# Designing a Helical Binder for an FHA Domain, Change by Change

Our target is an FHA domain-containing protein from an unclassified cyanobacterium; the sequence shown may be only one domain of it. FHA domains are best known for recognising phosphothreonine in partner proteins.

Target sequence: MITVTLLHPTQPVTVQTWSFDTKLTIAIGRATENDVVIYSPVVSRHHVEIQFTQTYWNLVNLGTNGTYIDGKLIQEISVTDGLIVRLARTGPRIQIYLDRPVETTPPLTLADWYNPPFGEGVTVSFEQ

The binder is a 93-residue helical minibinder.

Starting binder: SEELLQELVDMAKEAVDILQEMKELGKSAQQIQIAYFMSEHELKELKKEIVAELKELGDEEAEEEAKELYKALVTYLREKGEKIIKEVEEANQ

Predicted complex (target, then binder):
């Protein structure tokens, strides 16, 4: 079981969640044929692929704008529970959860987008 | 410098195309609104990168042009996005 969440660009809240029980390959990108479709101009039509390799999940970058962890470009990485990656240097972030239930929340409303609900002891941190 | 300014234009146009595609796929006004805000944030971040690169190159004229172009493109994205969202809301009766 693997769960992919799309994160809010400036707040520690989830925008959208996708869960997969039986799929062994999860395609992520802007094109509608992906398993996870992210509507962003900087996300490639086929940006990343998460593949089960018998014993672990592997994330592979396919996007021309790259995939980043903590600002560092990666091509391929083993997925750990809670892994966060950024699609393109300035693009959206996704968080990946492994083999645990992630509560599906309703999509954010417009009001929530501007004023996200407080989560797990959220402290607002702003980058300059 | 011309290529950097064109990146801003291309991104704003691509963002509008994405919102229009979402409408054609029957996405909700809320989903389109979220994509709009995500695109707006990403356009702002791209503008910051382009301005920084133009400063490093010492191209002050292009730097100012990028800032003015960004303002126009934000307006373009907002006007097109709001129109698309309004059309979706009206279609839902």
């Amino acid at each position: 079981m693997i769960t992919v969440t799309l994160l809010h660009p400036t707040q520690p809240v989830t925008v959208q969640t996708w869960s997969f029980d039986t799929k062994l390959t999860i395609a992520i990108g802007r094109a509608t044929e992906n398993d996870v479709v992210i509507y962003s101009p900087v996300v490639s039509r086929h940006h990343v692929e998460i593949q089960f390799t018998q014993t672990y999940w592997n994330l592979v970058n396919l996007g021309t704008n790259g995939t980043y962890i903590d600002g560092k470009l990666i091509q391929e990485i083993s997925v750990t529970d809670g892994l966060i990656v950024r699609l393109a240097r300035t693009g959206p972030r996704i968080q990946i959860y492994l083999d645990r239930p992630v509560e599906t929340t309703p999509p954010l409303t417009l009001a929530d987008w501007y004023n996200p609900p407080f989560g797990e002891g959220v402290t607002v941190s702003f980058e300059q | 410098s011309e290529e950097l300014l064109q990146e801003l234009v291309d991104m704003a146009k691509e963002a509008v195309d994405i919102l229009q595609e979402m409408k054609e796929l029957g996405k909700s006004a809320q989903q389109i609104q979220i994509a709009y805000f995500m695109s707006e944030h990403e356009l702002k971040e791209l503008k910051k990168e382009i301005v920084a690169e133009l400063k490093e190159l010492g191209d002050e004229e292009a730097e100012e042009e990028a800032k003015e172009l960004y303002k126009a493109l934000v307006t373009y994205l907002r006007e097109k996005g709001e129109k698309i969202i309004k059309e979706v809301e009206e279609a839902n009766q």

Everything here, structures and outcomes alike, was computed; no binding was measured.

The site has two regions. In the first, helix 1 of the binder ran along target residues Arg30, Tyr39, Ser40, Pro41 and Val42. Binder Ile18 and Met22 supplied greasy contacts there, and binder Glu14 paired with target Arg30. In the second, helix 2 crossed target Pro9, Arg89, Thr90 and Pro92, then a greasy patch of Leu110, Trp113 and Tyr114. The starting design was our first reference. Each round changed the current reference, and only an improved design replaced it.

## Round 1: asparagine for Met22, tyrosine for Glu49

The changes were asparagine in place of Met22, which had packed against target Tyr39, and tyrosine in place of Glu49, which had formed a salt bridge with target Arg89 and touched target Thr90. The paired mutation was predicted to compromise affinity for the target severely, so the reference stayed. The model gave no reliable placement for either new side chain. One possible reason is that asparagine is too polar to replace methionine's greasy contact.

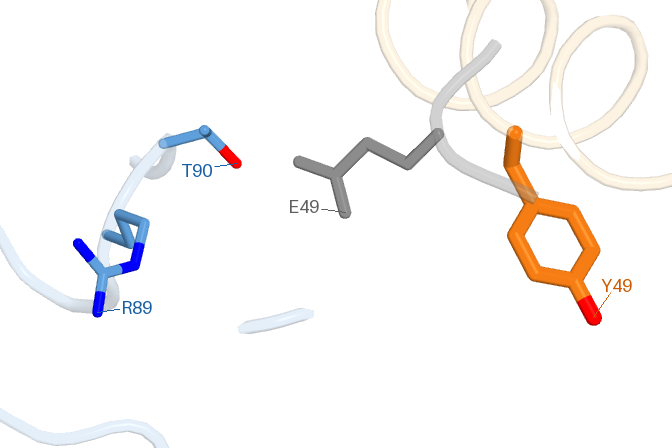
Tyrosine in place of binder Glu49 (new side chain orange, old gray), with target Arg89 and Thr90 in blue. Here and below, any dashes link polar atoms that lie close in one sampled model; the text goes by what most predictions agree on, which may be fewer bonds.

## Round 2: phenylalanine for His41, lysine for Glu49

Next came phenylalanine in place of His41, which had sat against target Pro9, and lysine in place of Glu49, the partner of target Arg89. Following these changes, the binder was predicted to bind about as strongly as before, and the reference was kept. Phe41 reached target Pro9 and Thr10, while Lys49 only grazed Arg89. Perhaps the added greasy contact offset the lost charge pairing.

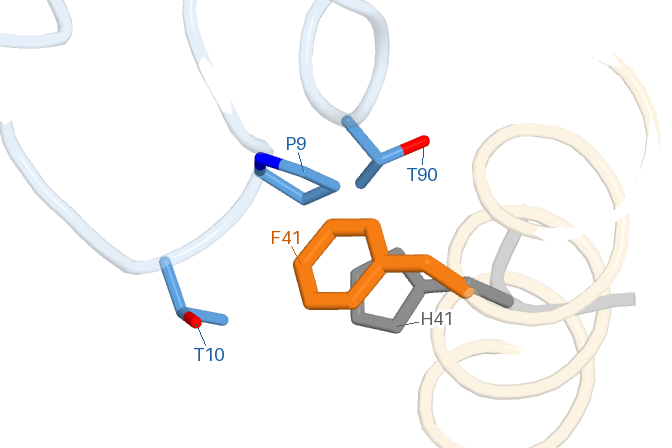
Phenylalanine in place of binder His41, near target Pro9, Thr10 and Thr90.

## Round 3: arginine for Lys27, proline for His41

This round put arginine in place of Lys27, which had packed on target Tyr39, and proline in place of His41, again on target Pro9. With both, the binder was predicted to hold the target less firmly, and neither was carried forward. Arg27 hydrogen-bonded to Tyr39 and Pro41 still touched Pro9, but binder Ile34 lost target Trp113 and Glu49 lost its packing on Thr90. Proline fits poorly inside a helix, which may explain the disturbance.

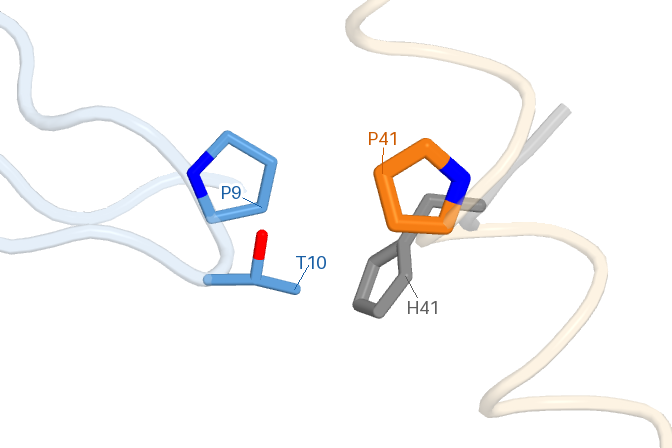
Proline in place of binder His41, beside target Pro9 and Thr10.

## Round 4: glutamine for Met11, glutamine for Glu14, valine for Ala15, aspartate for Glu42

Four changes arrived together: glutamine in place of Met11, which had packed on target Pro41 and Val42; glutamine in place of Glu14, the partner of target Arg30; valine in place of Ala15, against Pro41; and aspartate in place of Glu42, which had hydrogen-bonded to target Ser40 and packed on Gly91. With them in place, predicted binding fell, and the reference stood. Asp42 and Val15 kept the old contacts. Gln11 had only slight contact, and Gln14 swapped the salt bridge for a hydrogen bond to the backbone of Pro41. The lost charge pairing is a plausible contributor.

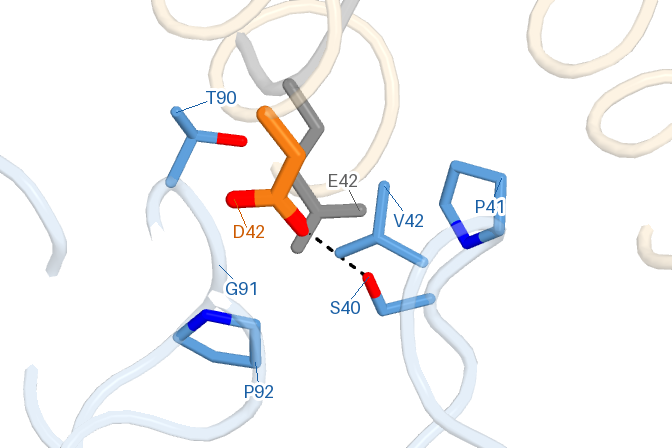
Aspartate in place of binder Glu42, with target Ser40, Pro41, Val42, Thr90, Gly91 and Pro92.

## Round 5: phenylalanine for Ile18, serine for Gln30

Here phenylalanine took the place of Ile18, which had packed on target Arg30, Tyr39, Ser40 and Pro41, and serine the place of Gln30, which had hydrogen-bonded to the backbone of target Leu108 and packed on Thr109. The grip of this variant on the target was predicted to loosen, and the reference was unchanged. Phe18 touched the same four residues, but Ser30 made no lasting contact and binder Glu14 lost Arg30, which Glu21 picked up instead. Serine may simply be too short to reach.

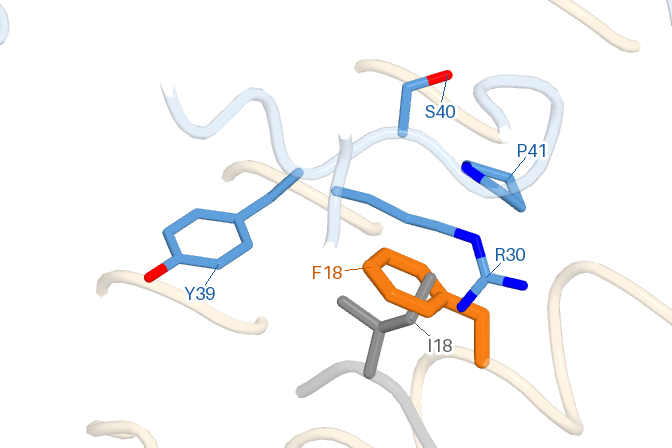
Phenylalanine in place of binder Ile18, against target Arg30, Tyr39, Ser40 and Pro41.

## Round 6: histidine for Met11, serine for Ala15, asparagine for Gln30, glycine for Ser39

The changes were histidine in place of Met11, on target Pro41 and Val42; serine in place of Ala15, on Pro41; asparagine in place of Gln30, at target Leu108 and Thr109; and glycine in place of Ser39, also on Pro41. Against the target, this form was predicted to perform about on a par with the reference, which stayed. His11 kept Pro41 only, Ser15 and Gly39 largely let go of it, and Asn30 bonded to the backbone of both Leu108 and Leu110. Asparagine's polar group, still able to reach that backbone, may have balanced the losses.

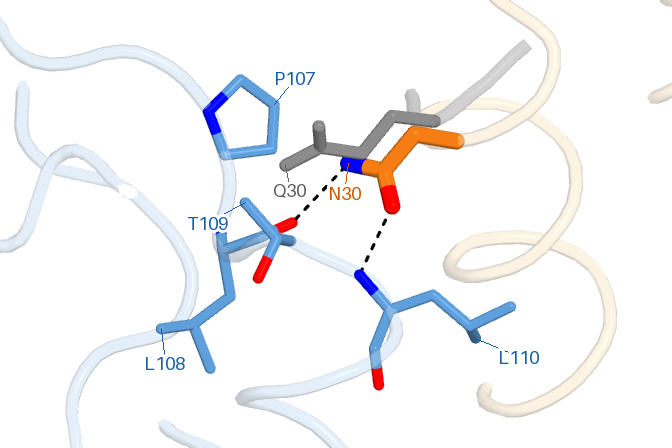
Asparagine in place of binder Gln30, near target Pro107, Leu108, Thr109 and Leu110.

## Round 7: aspartate for Glu14, glutamate for Met22

Aspartate replaced Glu14, the partner of target Arg30, and glutamate replaced Met22, packed on target Tyr39. This double mutation was predicted to compromise affinity badly, and the reference held. Neither new residue could be placed with confidence. A charge at position 22, where a greasy side chain had met Tyr39, is a reasonable suspect.

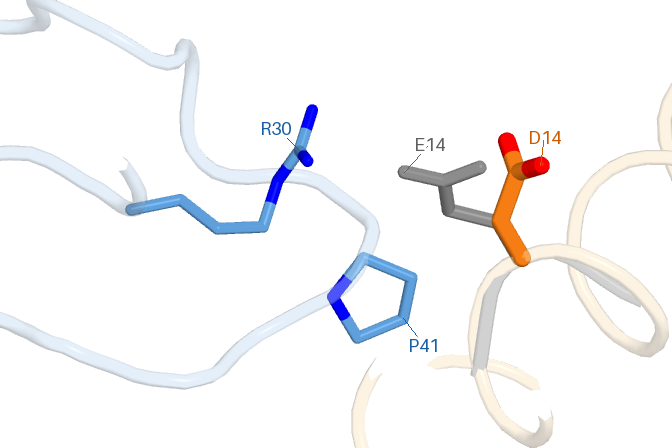
Aspartate in place of binder Glu14, laid onto the earlier design's pose, with target Arg30 and Pro41.

## Round 8: aspartate for Glu21, valine for Met38

Aspartate went in place of Glu21, which had only brushed target Thr32, and valine in place of Met38, which had packed on target Leu6 and Pro92. Following these changes, the binder was predicted to bind more strongly. Both were carried forward in a new reference. Val38 made only light contact with target Tyr39 and Ser40, while binder Gln30 gained Pro107 and Glu42 gained Val42. Other contacts were lost, so the contacts do not clearly explain the gain.

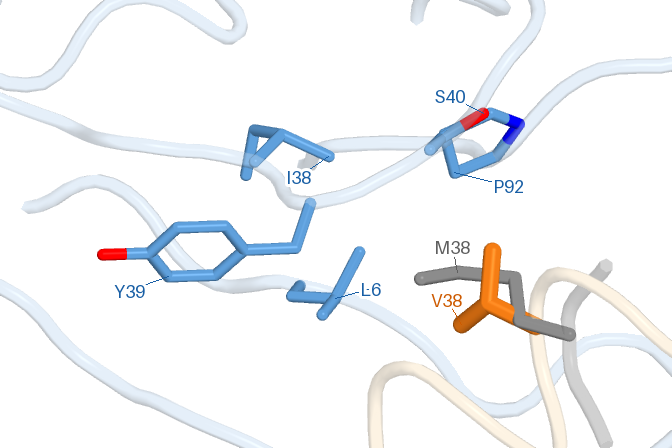
Valine in place of binder Met38, with target Leu6, Ile38, Tyr39, Ser40 and Pro92.

## Round 9: leucine for Met22, arginine for Gln30, alanine for Ile34, aspartate for Glu42

Onto that reference went leucine in place of Met22, on target Tyr39; arginine in place of Gln30, on Pro107; alanine in place of Ile34, on target Val15 and Trp113; and aspartate in place of Glu42, which touched Ser40, Val42 and Gly91. With all four, the binder was predicted to hold the target far less firmly, and none was kept. The model settled on no trustworthy arrangement. Alanine's small size, leaving Ile34's greasy contacts unfilled, may have contributed.

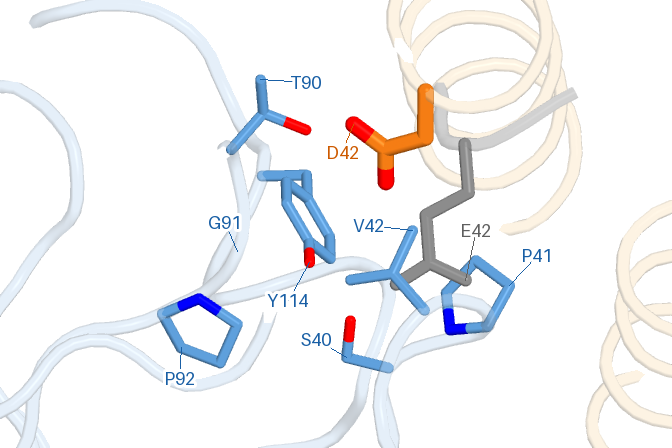
Aspartate in place of binder Glu42, with target Ser40, Pro41, Val42, Thr90, Gly91, Pro92 and Tyr114.

## Round 10: leucine for Gln31, aspartate for Glu49

Leucine replaced Gln31, which had grazed target Gln16, and aspartate replaced Glu49, salt-bridged to target Arg89. With these in place, predicted binding fell steeply, and the reference remained. Leu31 still only grazed Gln16. Asp49 made slight contact with Arg89 and Thr90, and binder Ile34 lost Trp113. Aspartate is shorter than glutamate, which may have weakened the pairing here.

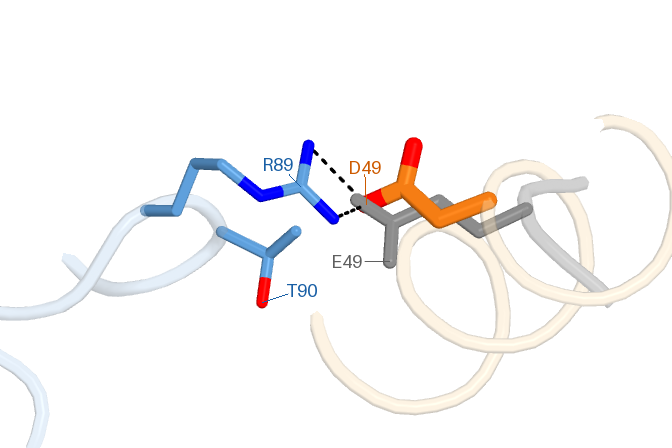
Aspartate in place of binder Glu49, near target Arg89 and Thr90.

## Round 11: aspartate for Lys27, methionine for Phe37, tryptophan for Ser39, asparagine for Glu40

This set put aspartate in place of Lys27, lightly touching target Tyr39; methionine in place of Phe37, packed on target Leu110, Trp113 and Tyr114; tryptophan in place of Ser39, grazing Pro41; and asparagine in place of Glu40, hydrogen-bonded to Tyr114. The variant's grip was predicted to loosen greatly, and the reference stayed. No dependable pose emerged. Losing Phe37's aromatic ring beside two aromatic target residues may have mattered.

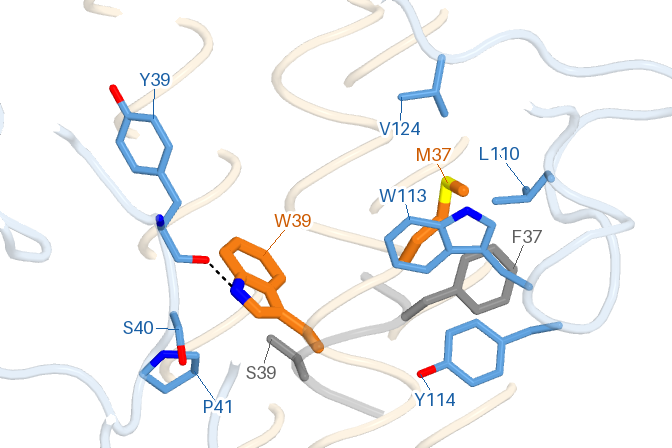
Methionine in place of binder Phe37 and tryptophan in place of Ser39, with target Tyr39, Ser40, Pro41, Leu110, Trp113, Tyr114 and Val124.

## Round 12: phenylalanine for Glu14, phenylalanine for Gln30

Two phenylalanines went in: one in place of Glu14, which paired with target Arg30 and packed on Pro41, the other in place of Gln30, on Pro107. Against the target, this form was predicted to perform about on a par with the reference, which was retained. Phe14 packed on Arg30 and Pro41, and Phe30 on Pro107 and Leu108. Added greasy contact may have paid for the missing salt bridge.

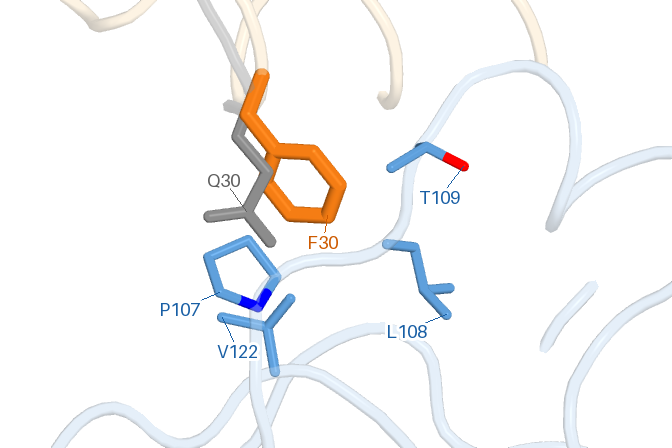
Phenylalanine in place of binder Gln30, near target Pro107, Leu108, Thr109 and Val122.

## Round 13: aspartate for Glu14, serine for Glu42

Aspartate replaced Glu14, again the partner of target Arg30, and serine replaced Glu42, which had bonded to target Ser40 and packed on Val42 and Gly91. This pair was predicted to boost affinity for the target, and both changes entered a new reference. The binder shifted its pose. Asp14 barely met Pro41, while Ser42 hydrogen-bonded to the backbone of Thr90 and packed there. Serine's small, polar side chain may suit that spot.

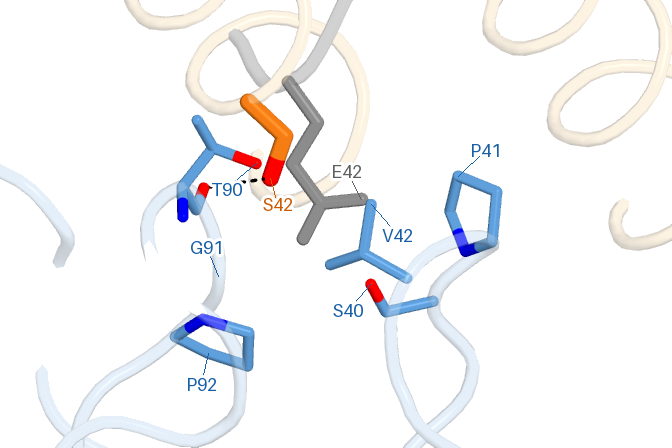
Serine in place of binder Glu42, with target Ser40, Pro41, Val42, Thr90, Gly91 and Pro92.

## Round 14: methionine for Gln33, serine for Ala35, glutamine for Glu40, aspartate for Glu49

The changes were methionine in place of Gln33 and glutamine in place of Glu40, neither residue in steady contact; serine in place of Ala35, which grazed target Tyr39; and aspartate in place of Glu49, on Arg89. Following them, the binder was predicted to bind more strongly, and all four joined the new reference. Met33 packed on target Thr109, Leu110 and Trp113, Ser35 hydrogen-bonded to the backbone of Tyr39, and Asp49 kept the salt bridge. Methionine's greasy contact is a likely contributor, though nothing isolates it.

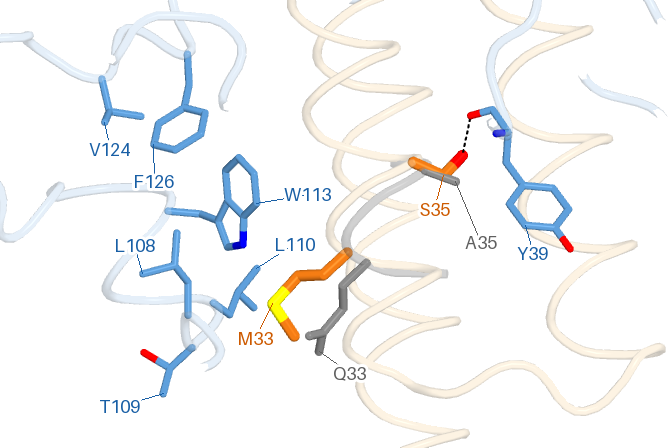
Methionine in place of binder Gln33 and serine in place of Ala35, with target Tyr39, Leu108, Thr109, Leu110, Trp113, Val124 and Phe126.

## Round 15: valine for Gln30, serine for Met33

Valine took the place of Gln30, on target Pro107, and serine the place of Met33, on Thr109, Leu110 and Trp113. With both, the binder was predicted to hold the target far less firmly, and the reference was untouched. Neither residue found a reliable position. Serine is small and polar, a poor substitute for methionine on a greasy patch, which may be part of the answer.

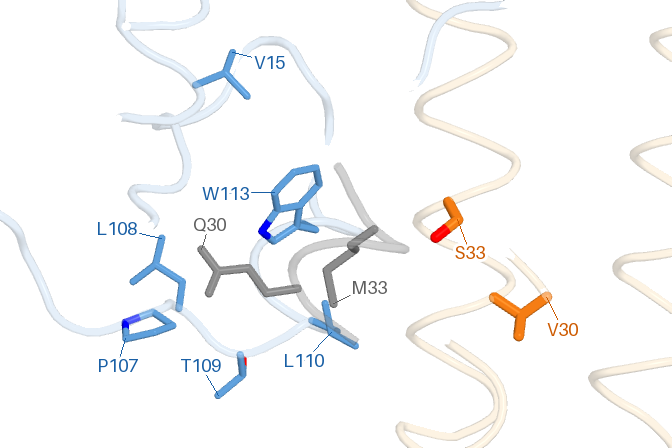
Serine in place of binder Met33 and valine in place of Gln30, with target Val15, Pro107, Leu108, Thr109, Leu110 and Trp113.

## Round 16: leucine for Met11, leucine for Tyr36, aspartate for Ser42, isoleucine for Val74

Leucine replaced Met11, on target Val42; leucine replaced Tyr36, hydrogen-bonded to target Tyr114; aspartate replaced Ser42, bonded to the backbone of Thr90; and isoleucine replaced Val74, which had no steady contact. With these in place, predicted binding fell, and the reference stayed. Leu11 and Ile74 gained packing, on Pro41 and Phe126, and Asp42 turned to Ser40 and Val42. Leu36 touched nothing steadily; leucine cannot replace tyrosine's hydrogen bond, a probable part of the cost.

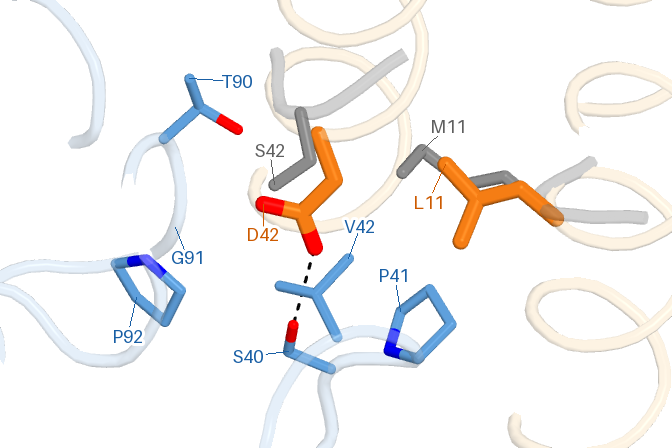
Aspartate in place of binder Ser42 and leucine in place of Met11, with target Ser40, Pro41, Val42, Thr90, Gly91 and Pro92.

## Round 17: leucine for Gln30, tryptophan for Tyr36, glycine for Leu46, tyrosine for Asp49

This round brought leucine in place of Gln30, on target Pro107; tryptophan in place of Tyr36, bonded to Tyr114; glycine in place of Leu46, grazing Thr90; and tyrosine in place of Asp49, paired with Arg89. The variant's grip was predicted to loosen greatly, and nothing was carried forward. The pose was too uncertain to read contacts from. Tyrosine's lack of negative charge opposite Arg89 may have contributed.

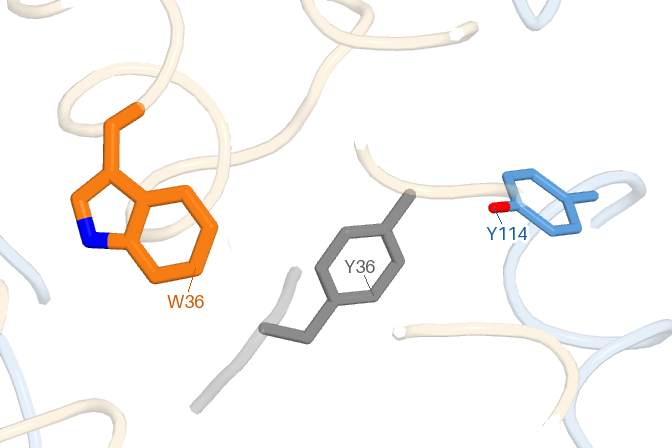
Tryptophan in place of binder Tyr36, laid onto the earlier design's pose, with target Tyr114.

## Round 18: phenylalanine for Val38, leucine for Tyr70

Phenylalanine replaced Val38, packed on target Pro92, and leucine replaced Tyr70, which had no steady contact with the target. Against the target, this form was predicted to perform far worse than the reference, which stood. Again the model offered no dependable pose. Phenylalanine is much bulkier than valine and may not have fitted.

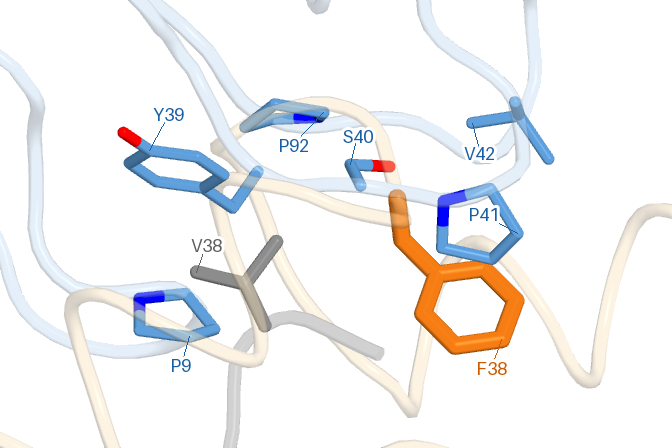
Phenylalanine in place of binder Val38, laid onto the earlier design's pose, with target Pro9, Tyr39, Ser40, Pro41, Val42 and Pro92.

## The final design

The best design overall was the reference set in round 14, predicted to bind far more strongly than the start.

Final binder: SEELLQELVDMAKDAVDILQDMKELGKSAQQIMISYFVSQHSLKELKKDIVAELKELGDEEAEEEAKELYKALVTYLREKGEKIIKEVEEANQ

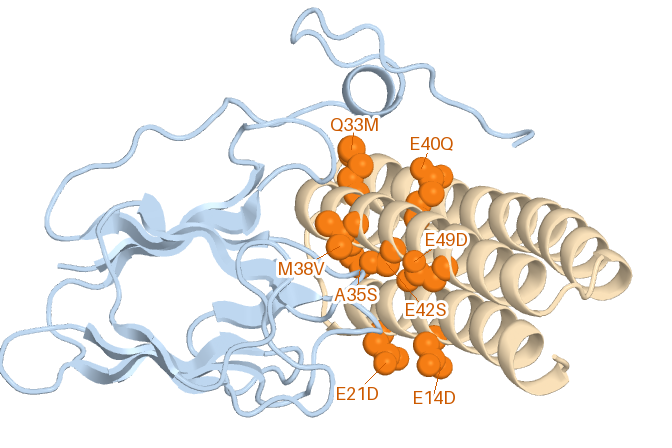
The whole final complex, target pale blue and binder pale orange, with side chains that differ from the start as orange spheres.

## What this target wants from a binder

Most changes came in groups, so these lessons are what the predictions favor, not proofs.

On helix 1, keep Ile18 and Met22 against target Tyr39 and its neighbours. Every set that altered Met22 fell far behind, even with leucine, so greasiness alone may not suffice. Position 14 is more forgiving: aspartate appeared in both a failing and an improved set, and phenylalanine roughly held level.

On helix 2, favor greasy side chains facing target Leu110 and Trp113: methionine at 33, isoleucine at 34 and phenylalanine at 37. Keep tyrosine at 36, where it can bond to target Tyr114. At 38, valine is favored over methionine or phenylalanine, with the doubt that goes with paired changes.

At 42, small, polar serine looks best; sets with aspartate there always lost ground. At 49, an acid facing target Arg89 is the sensible choice, though aspartate's fortunes varied with its companions and lysine once cost little. Tyrosine there accompanied two large losses. At 30, glutamine remains the safe option: asparagine and phenylalanine held level in their sets, while serine, arginine, valine and leucine came with losses.

Above all, avoid polar or charged replacements at the greasy contacts, and avoid proline within helix 2.